Side-chain replacements in a minibinder against a HAD family phosphatase

The target was a HAD family phosphatase from Bacillota.

Target sequence: MIKNILLDVGGVIFDDSKQNIQKLLNKNCDNIYKIAYGSGFKKCLLGEISVQEHINSLKDEKDFNDISYILKKENLIKSYPLIKNNFEYIKDLRKRGYKLFLLTNITEDSYNYINELININEKFDGGIYSYQEHLIKPDYDIYNLLINRFNLNKDETIFFDDKEKNVKAANEVGIKSYVFTSINDIESNLE

Starting minibinder sequence: VKKNYTPEQREALAVAREFVRKAYPEGNPPAPKVPEAEFRAYVEALRAMRRLGLDKDDIPSAPEE

Backbone model:
């Protein structure tokens, strides 16, 4: 019987899609997105550099103003908005008796933003955040850390993430996991 | 696979390799629980490895003379 639900944040609770950025900037954003969320951003997700340091390293980019805008903490309300309906459903899962944990690749700025907006420390039973742990999905170490930190039974635990490679890695470490496309994926796999 | 590591690279790899040997004696997960301090030392070794241009693919390699 499932007791613990592990959730990604990006693409599940908050919208990290390229489509949101394209709508925000009102133009094709393929290059902006690629550069903004490229290898330097991965260093931010690992907590090795700040988002401001990443922005500073990009000052000579053609699209620097747009890249800077979407990365800045004060603009995350627009570039990383809450998926309100998903969050409301997820809050009700805890009322139904499930323990909820976050497992997310996230920068410090994004963590502070989401916690200020929805108080994740109160709404969730715990979480593992890549920037704090210096570990990142799909590396097995971050999944094993979560199980050990919270003493979870893998047989009672299910994970949802919108990225197939993260789901595959979780299944390989023995955590039943499904690709998230909508909250129906959660509801249909609880039993 | 790198074979000619610098002294700093060898030091970081040694910490990571010892942890993997103890924590994952039969390969991939699940690993037994390890003390938090040992896990933190391993994570710091991974951070050092990344700064030195290494990744986890360098961990399984035998040390070179």
């Amino acid at each position: 019987m499932i007791k613990n639900i592990l959730l990604d944040v990006g693409g599940v609770i908050f919208d990290d899609s390229k489509q949101n950025i394209q709508k925000l900037l009102n133009k094709n954003c393929d290059n902006i997105y690629k550069i903004a969320y490229g290898s330097g951003f991965k260093k931010c997700l690992l907590g090795e550099i700040s988002v401001q340091e990443h922005i500073n390293s990009l000052k000579d980019e053609k699209d620097f103003n747009d890249i800077s805008y979407i990365l800045k903490k004060e603009n995350l309300i627009k570039s990383y908005p809450l998926i309100k309906n998903n969050f409301e459903y997820i809050k009700d899962l805890r009322k139904r008796g499930y323990k909820l944990f976050l497992l997310t690749n996230i920068t410090e700025d994004s963590y502070n933003y989401i916690n200020e907006l929805i108080n994740i420390n109160e709404k969730f039973d715990g979480g593992i955040y890549s920037y704090q742990e210096h570990l990142i999905k799909p590396d097995y170490d971050i999944y094993n850390l979560l199980i050990n930190r919270f003493n979870l039974n893998k047989d009672e635990t299910i994970f949802f993430d919108d990225k197939e490679k993260n789901v595959k890695a979780a299944n390989e470490v023995g955590i039943k996991s499904y690709v998230f496309t909508s909250i129906n994926d959660i509801e249909s796999n609880l039993e | 696979v790198k074979k000619n590591y610098t002294p700093e690279q060898r030091e970081a790899l040694a910490v990571a390799r010892e942890f993997v040997r103890k924590a994952y004696p039969e390969g991939n997960p699940p690993a037994p629980k390890v003390p938090e301090a040992e896990f933190r030392a391993y994570v710091e070794a991974l951070r050092a490895m990344r700064r030195l241009g290494l990744d986890k693919d360098d961990i399984p390699s035998a040390p070179e003379e």

All structures and effects on binding described here were computed, and none has been tested by experiment.

1. The first variant changed binder valine 1 to methionine, in the N-terminal loop, and glutamate 18 to arginine, in helix 1. The pair was predicted to be tolerated, without benefit. Neither position made a lasting target contact before or after, although binder Arg40 lost its salt bridge to target Glu133. The starting design remained the template, the best design so far and the basis for the next variant.

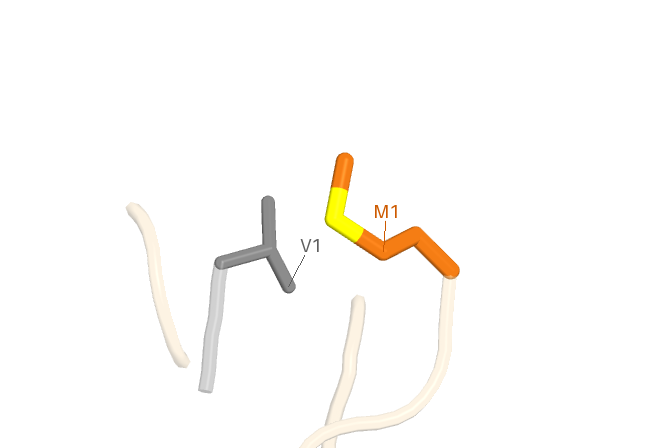
Valine 1 to methionine, with the old binder overlaid on the new pose and no target residue near enough to draw; close-ups show old side chains in gray, new ones in orange and target residues in blue. Here and below, any dashes link polar atoms that lie close in one sampled model; the text counts only contacts that most of the models share.

2. Changing asparagine 28 to phenylalanine, in the loop before helix 2, scored level with the template. Asparagine had no persistent partner, whereas the new ring lay against target Tyr140. Aromatic rings often pair well, but this added contact brought no predicted gain, and Asn28 stayed.

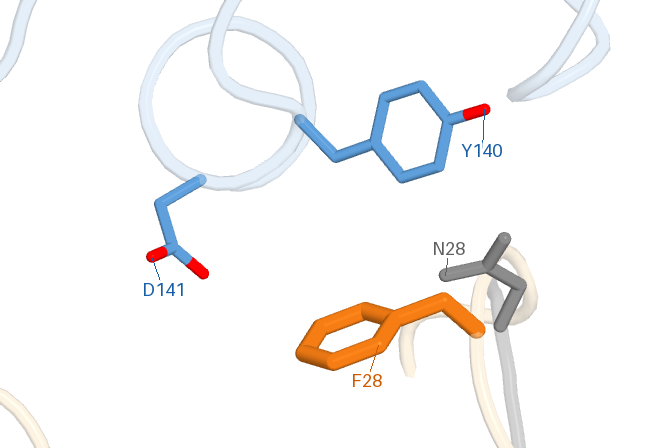
Asparagine 28 to phenylalanine, beside target Tyr140 and Asp141.

3. The replacement of arginine 50 to tyrosine, in helix 2, was disfavored by the calculation. Arginine had rested against target Leu46, formed a salt bridge with Glu48 and hydrogen-bonded to the backbone of His134. The variant could not be placed reliably on the target, so its contacts were unknown. A rigid, uncharged ring probably could not stand in for the flexible, positive side chain, and Arg50 was retained.

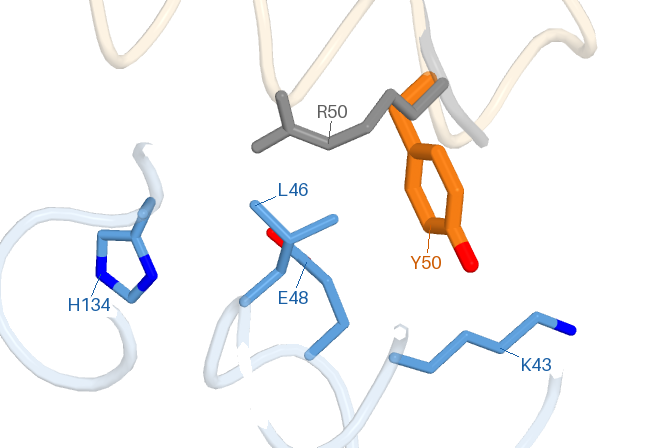
Arginine 50 to tyrosine, with the variant overlaid on the earlier pose near target Lys43, Leu46, Glu48 and His134.

4. A conservative loop replacement, lysine 33 to arginine, left the modelled interaction about as strong as before. Lysine had only grazed target Asn148 and Asn151. Arginine, with its richer set of donors, hydrogen-bonded to target Asn148 and the backbones of Ile147 and Leu152. These bonds did not translate into an advantage, and the template was unchanged.

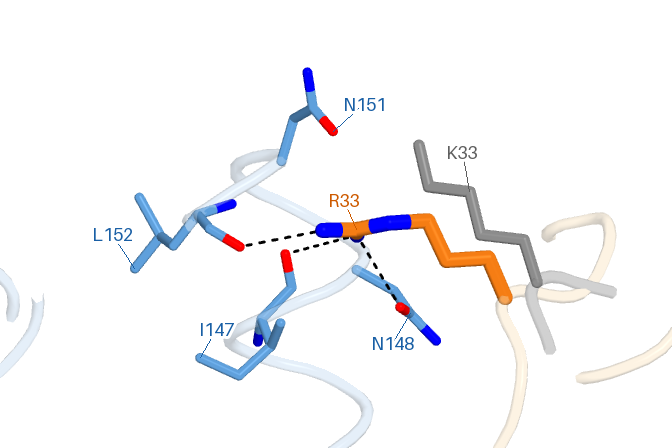
Lysine 33 to arginine, with target Ile147, Asn148, Asn151 and Leu152.

5. In the same loop, proline 30 to alanine was predicted to be advantageous. Proline had brushed target Lys154, and alanine made only marginal contact with Asn144, Lys154 and Val173. The clearer gains lay nearby: binder Tyr24 packed against target Tyr140, while binder Pro29 met target Glu172 and hydrogen-bonded through its backbone to target Asn144. Removing the constraining ring may have let the loop settle more closely. This variant became the template.

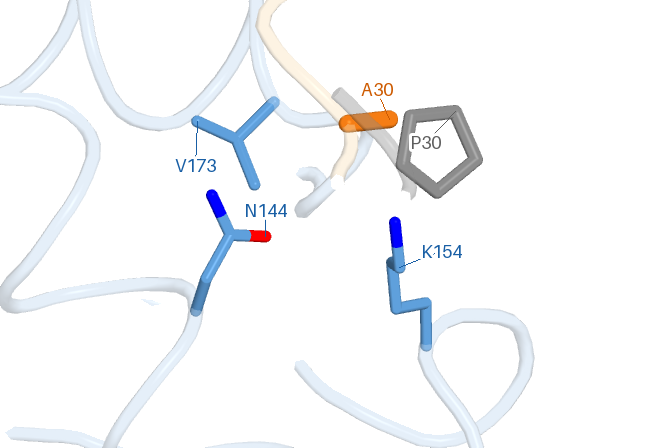
Proline 30 to alanine, near target Asn144, Lys154 and Val173.

6. The next variant, alanine 30 to valine, scored above the new template. Valine packed against target Val173, which alanine had scarcely reached, suggesting that a larger nonpolar group suited this spot. Binder Ala31 gained a backbone hydrogen bond to target Asn148, binder Lys33 leaned on that same residue, and binder Arg47 formed a salt bridge with target Glu48. Losses included the salt bridge from binder Glu36 to target Arg149. Val30 was carried forward.

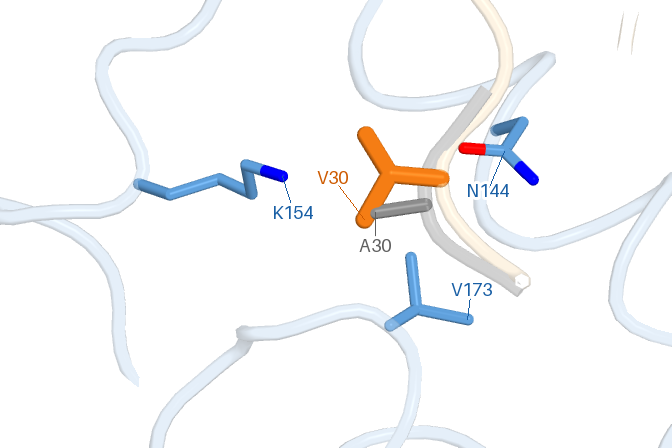
Alanine 30 to valine, near target Asn144, Lys154 and Val173.

7. With the loop replacement lysine 33 to asparagine, the modelled interaction became much weaker. Packing against target Asn148 gave way to a hydrogen bond with it. Meanwhile, binder Ala31 lost its backbone hydrogen bonds to target Asn144 and Asn148, and binder Tyr24 lost its bond to the backbone of target Asp141. Since arginine had been tolerated here on an earlier template, a long or positive side chain may have helped to position the loop. Lys33 was kept.

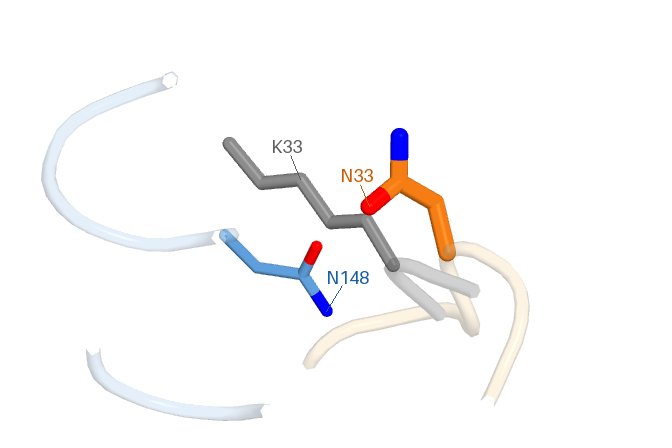
Lysine 33 to asparagine, beside target Asn148.

8. In the C-terminal tail, proline 63 to glutamate was predicted to be neutral. Neither residue engaged the target consistently, so the added charge had no evident partner there. The template kept its proline.

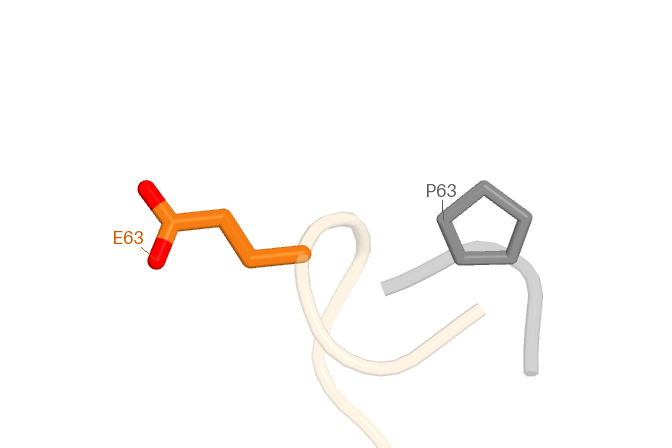
Proline 63 to glutamate, with the old binder overlaid on the new pose and no target residue within drawing range.

9. Alanine 31 to serine, in the loop, was combined with phenylalanine 39 to tryptophan, in helix 2, and the variant scored about the same as the template. Serine preserved the packing and backbone hydrogen bond to target Asn144, but not the bond to Asn148. Phenylalanine had covered target Leu135 and Leu145, whereas the larger tryptophan lay against Asp141, Asn144 and Leu145. Elsewhere, the salt bridge to target Arg149 returned while packing against target Tyr140 and Glu172 was lost. Gains and losses may have balanced, and neither replacement was adopted.

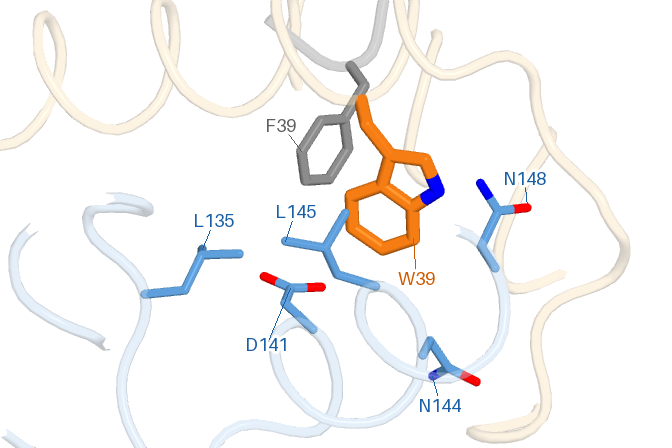
Phenylalanine 39 to tryptophan, among target Leu135, Asp141, Asn144, Leu145 and Asn148.

10. Proline 32 to arginine, in the loop, together with glutamate 65 to glutamine, at the C-terminus, was favored by the calculation. Pro32 had skimmed target Asn148, and Arg32 found no stable partner. Unlike the unengaged glutamate, Gln65 hydrogen-bonded to the backbones of target Pro138 and Tyr140 and packed against Asp139 and Tyr140. Binder Pro63 also met target Tyr140 as binder Tyr24 left it, and binder Glu36 regained its salt bridge to target Arg149. A neutral amide that can donate hydrogen bonds plausibly suited this acidic patch better than a carboxylate, but neither replacement was tested alone. Both entered the template.

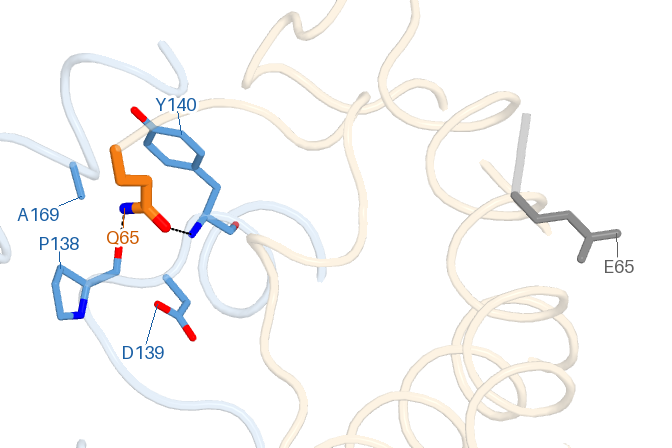
Glutamate 65 to glutamine, with the old binder overlaid on the new pose near target Pro138, Asp139, Tyr140 and Ala169.

11. Two loop replacements, valine 30 to proline and lysine 56 to tyrosine, were together predicted to be severely damaging. Position 30 lost its hold on target Val173. At position 56, a salt bridge to target Asp141 became a hydrogen bond, with added packing against Asp139. Despite some new packing elsewhere, binder Pro29 and Ala31 lost their backbone bonds to target Asn144. Proline had already compared poorly at position 30, but removing a positive charge beside aspartates may also have mattered. The variant was discarded.

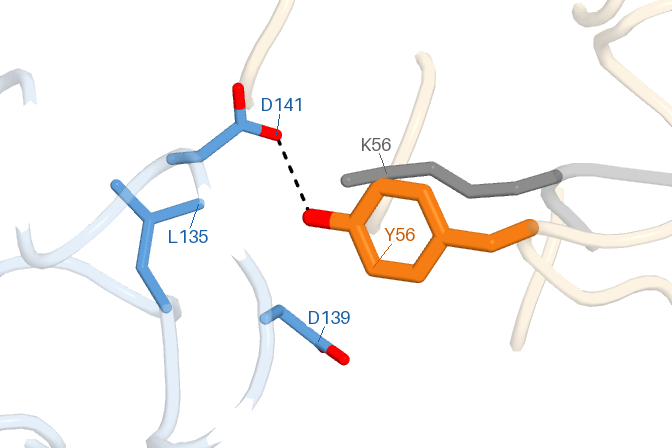
Lysine 56 to tyrosine, with target Leu135, Asp139 and Asp141.

12. A variant carrying proline 29 to arginine and aspartate 55 to glutamate, both in loops, scored below the template. Proline had packed against target Tyr140 and bonded through its backbone to Asn144; arginine instead lay against Val173. Binder Arg50 also lost its packing with target Leu46. Position 55 had no regular target contact in either form, making position 29 the likelier, though unproven, cause. Neither replacement was kept.

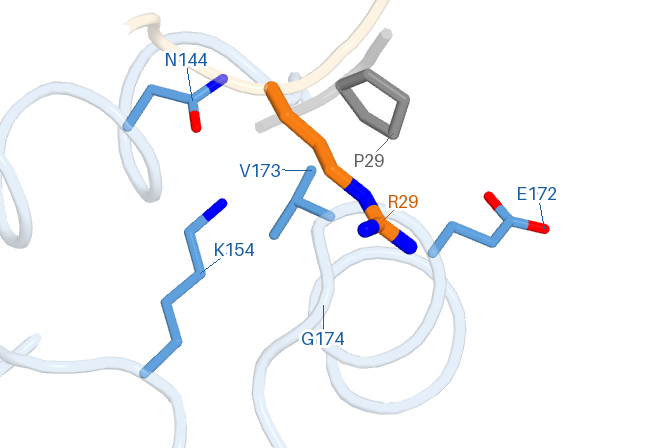
Proline 29 to arginine, with the old binder overlaid on the new pose near target Asn144, Lys154, Glu172, Val173 and Gly174.

13. The single replacement proline 29 to valine weakened the modelled interaction. Valine preserved both the packing against target Tyr140 and the backbone bond to Asn144, so its own contacts did not explain the result. In the binder's tail, however, Pro63 and Gln65 stopped packing against target Tyr140, and Gln65 lost its bond to target Pro138. Proline may have helped the loop and tail to share Tyr140, and it was retained.

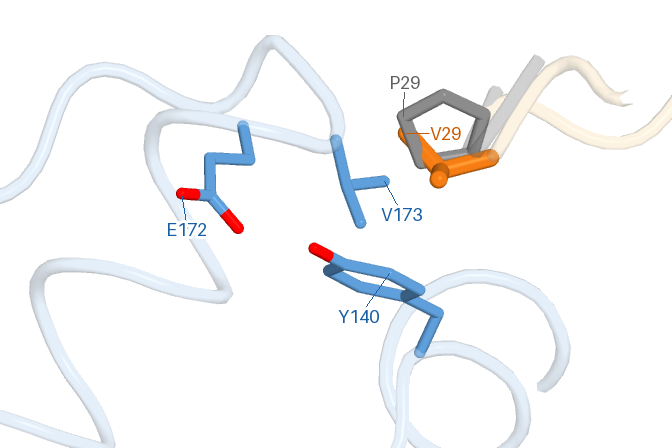
Proline 29 to valine, with target Tyr140, Glu172 and Val173.

14. In helix 2, arginine 47 to asparagine was strongly disfavored by the calculation. Asparagine still touched target His134 but lacked arginine's hydrogen bond to it, and binder Arg50 no longer packed against target Leu46. The shorter side chain probably lacked the necessary reach, and asparagine is also generally less suited to helices. Arg47 stayed.

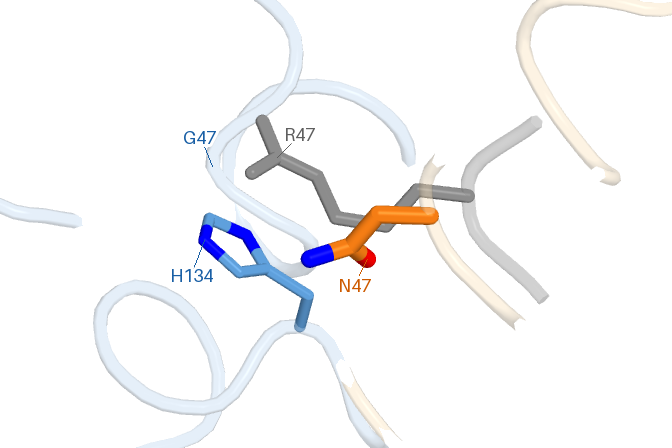
Arginine 47 to asparagine, beside target Gly47 and His134.

15. Back in the loop, valine 30 to arginine was predicted to be tolerated, with no clear gain. Arginine maintained the packing against target Val173 and extended it to Gly174. Its aliphatic stem may have substituted for valine, implying that reaching this surface mattered more than being wholly nonpolar. The template was unchanged.

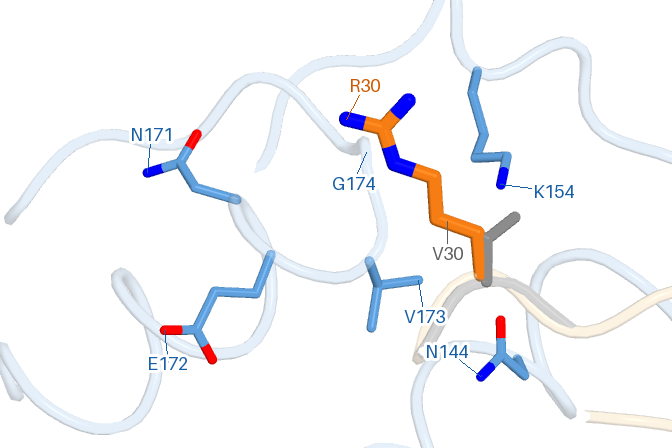
Valine 30 to arginine, with target residues including Glu172, Val173 and Gly174.

The best design overall was variant 10, which scored far above the starting design and had a confidently predicted interface. Its net replacements were proline 30 to valine, proline 32 to arginine and glutamate 65 to glutamine.

Final sequence: VKKNYTPEQREALAVAREFVRKAYPEGNPVARKVPEAEFRAYVEALRAMRRLGLDKDDIPSAPEQ

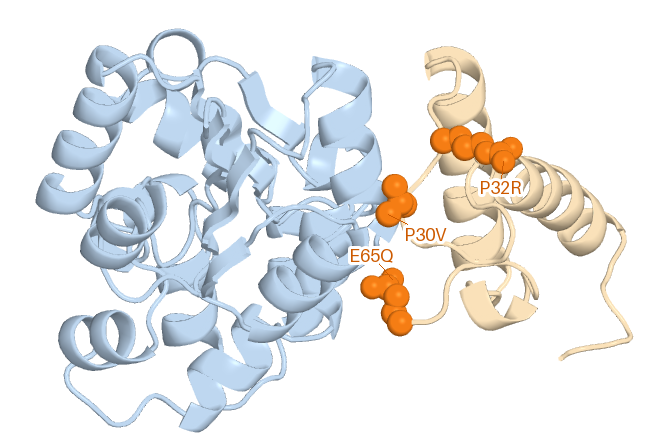
The final complex, with the target in pale blue, the binder in pale orange and side chains that differ from the start as orange spheres.

Against this target, the predictions favored long, positive side chains in binder helix 2: Arg47 at target His134, and Arg50 spanning target Leu46, Glu48 and His134. Binder Phe39 and Val43 supplied nonpolar cover for target Leu135, while binder Tyr24, Tyr42 and Lys56 offered hydrogen bonds or positive charge to target Asp141, although none of these was varied alone.

In the binder's loop, the calculations preferred proline at 29, a side chain able to reach target Val173 at 30 (valine or arginine), and a long, positive residue at 33, with the backbone bonded to target Asn144 and Asn148. A terminal glutamine beside target Asp139 and Tyr140 was favored in combination with binder Arg32. The predictions argued against asparagine at 33 or 47, tyrosine at 50, valine at 29 and proline at 30, and, less certainly because each came paired with another replacement, against arginine at 29 and tyrosine at 56.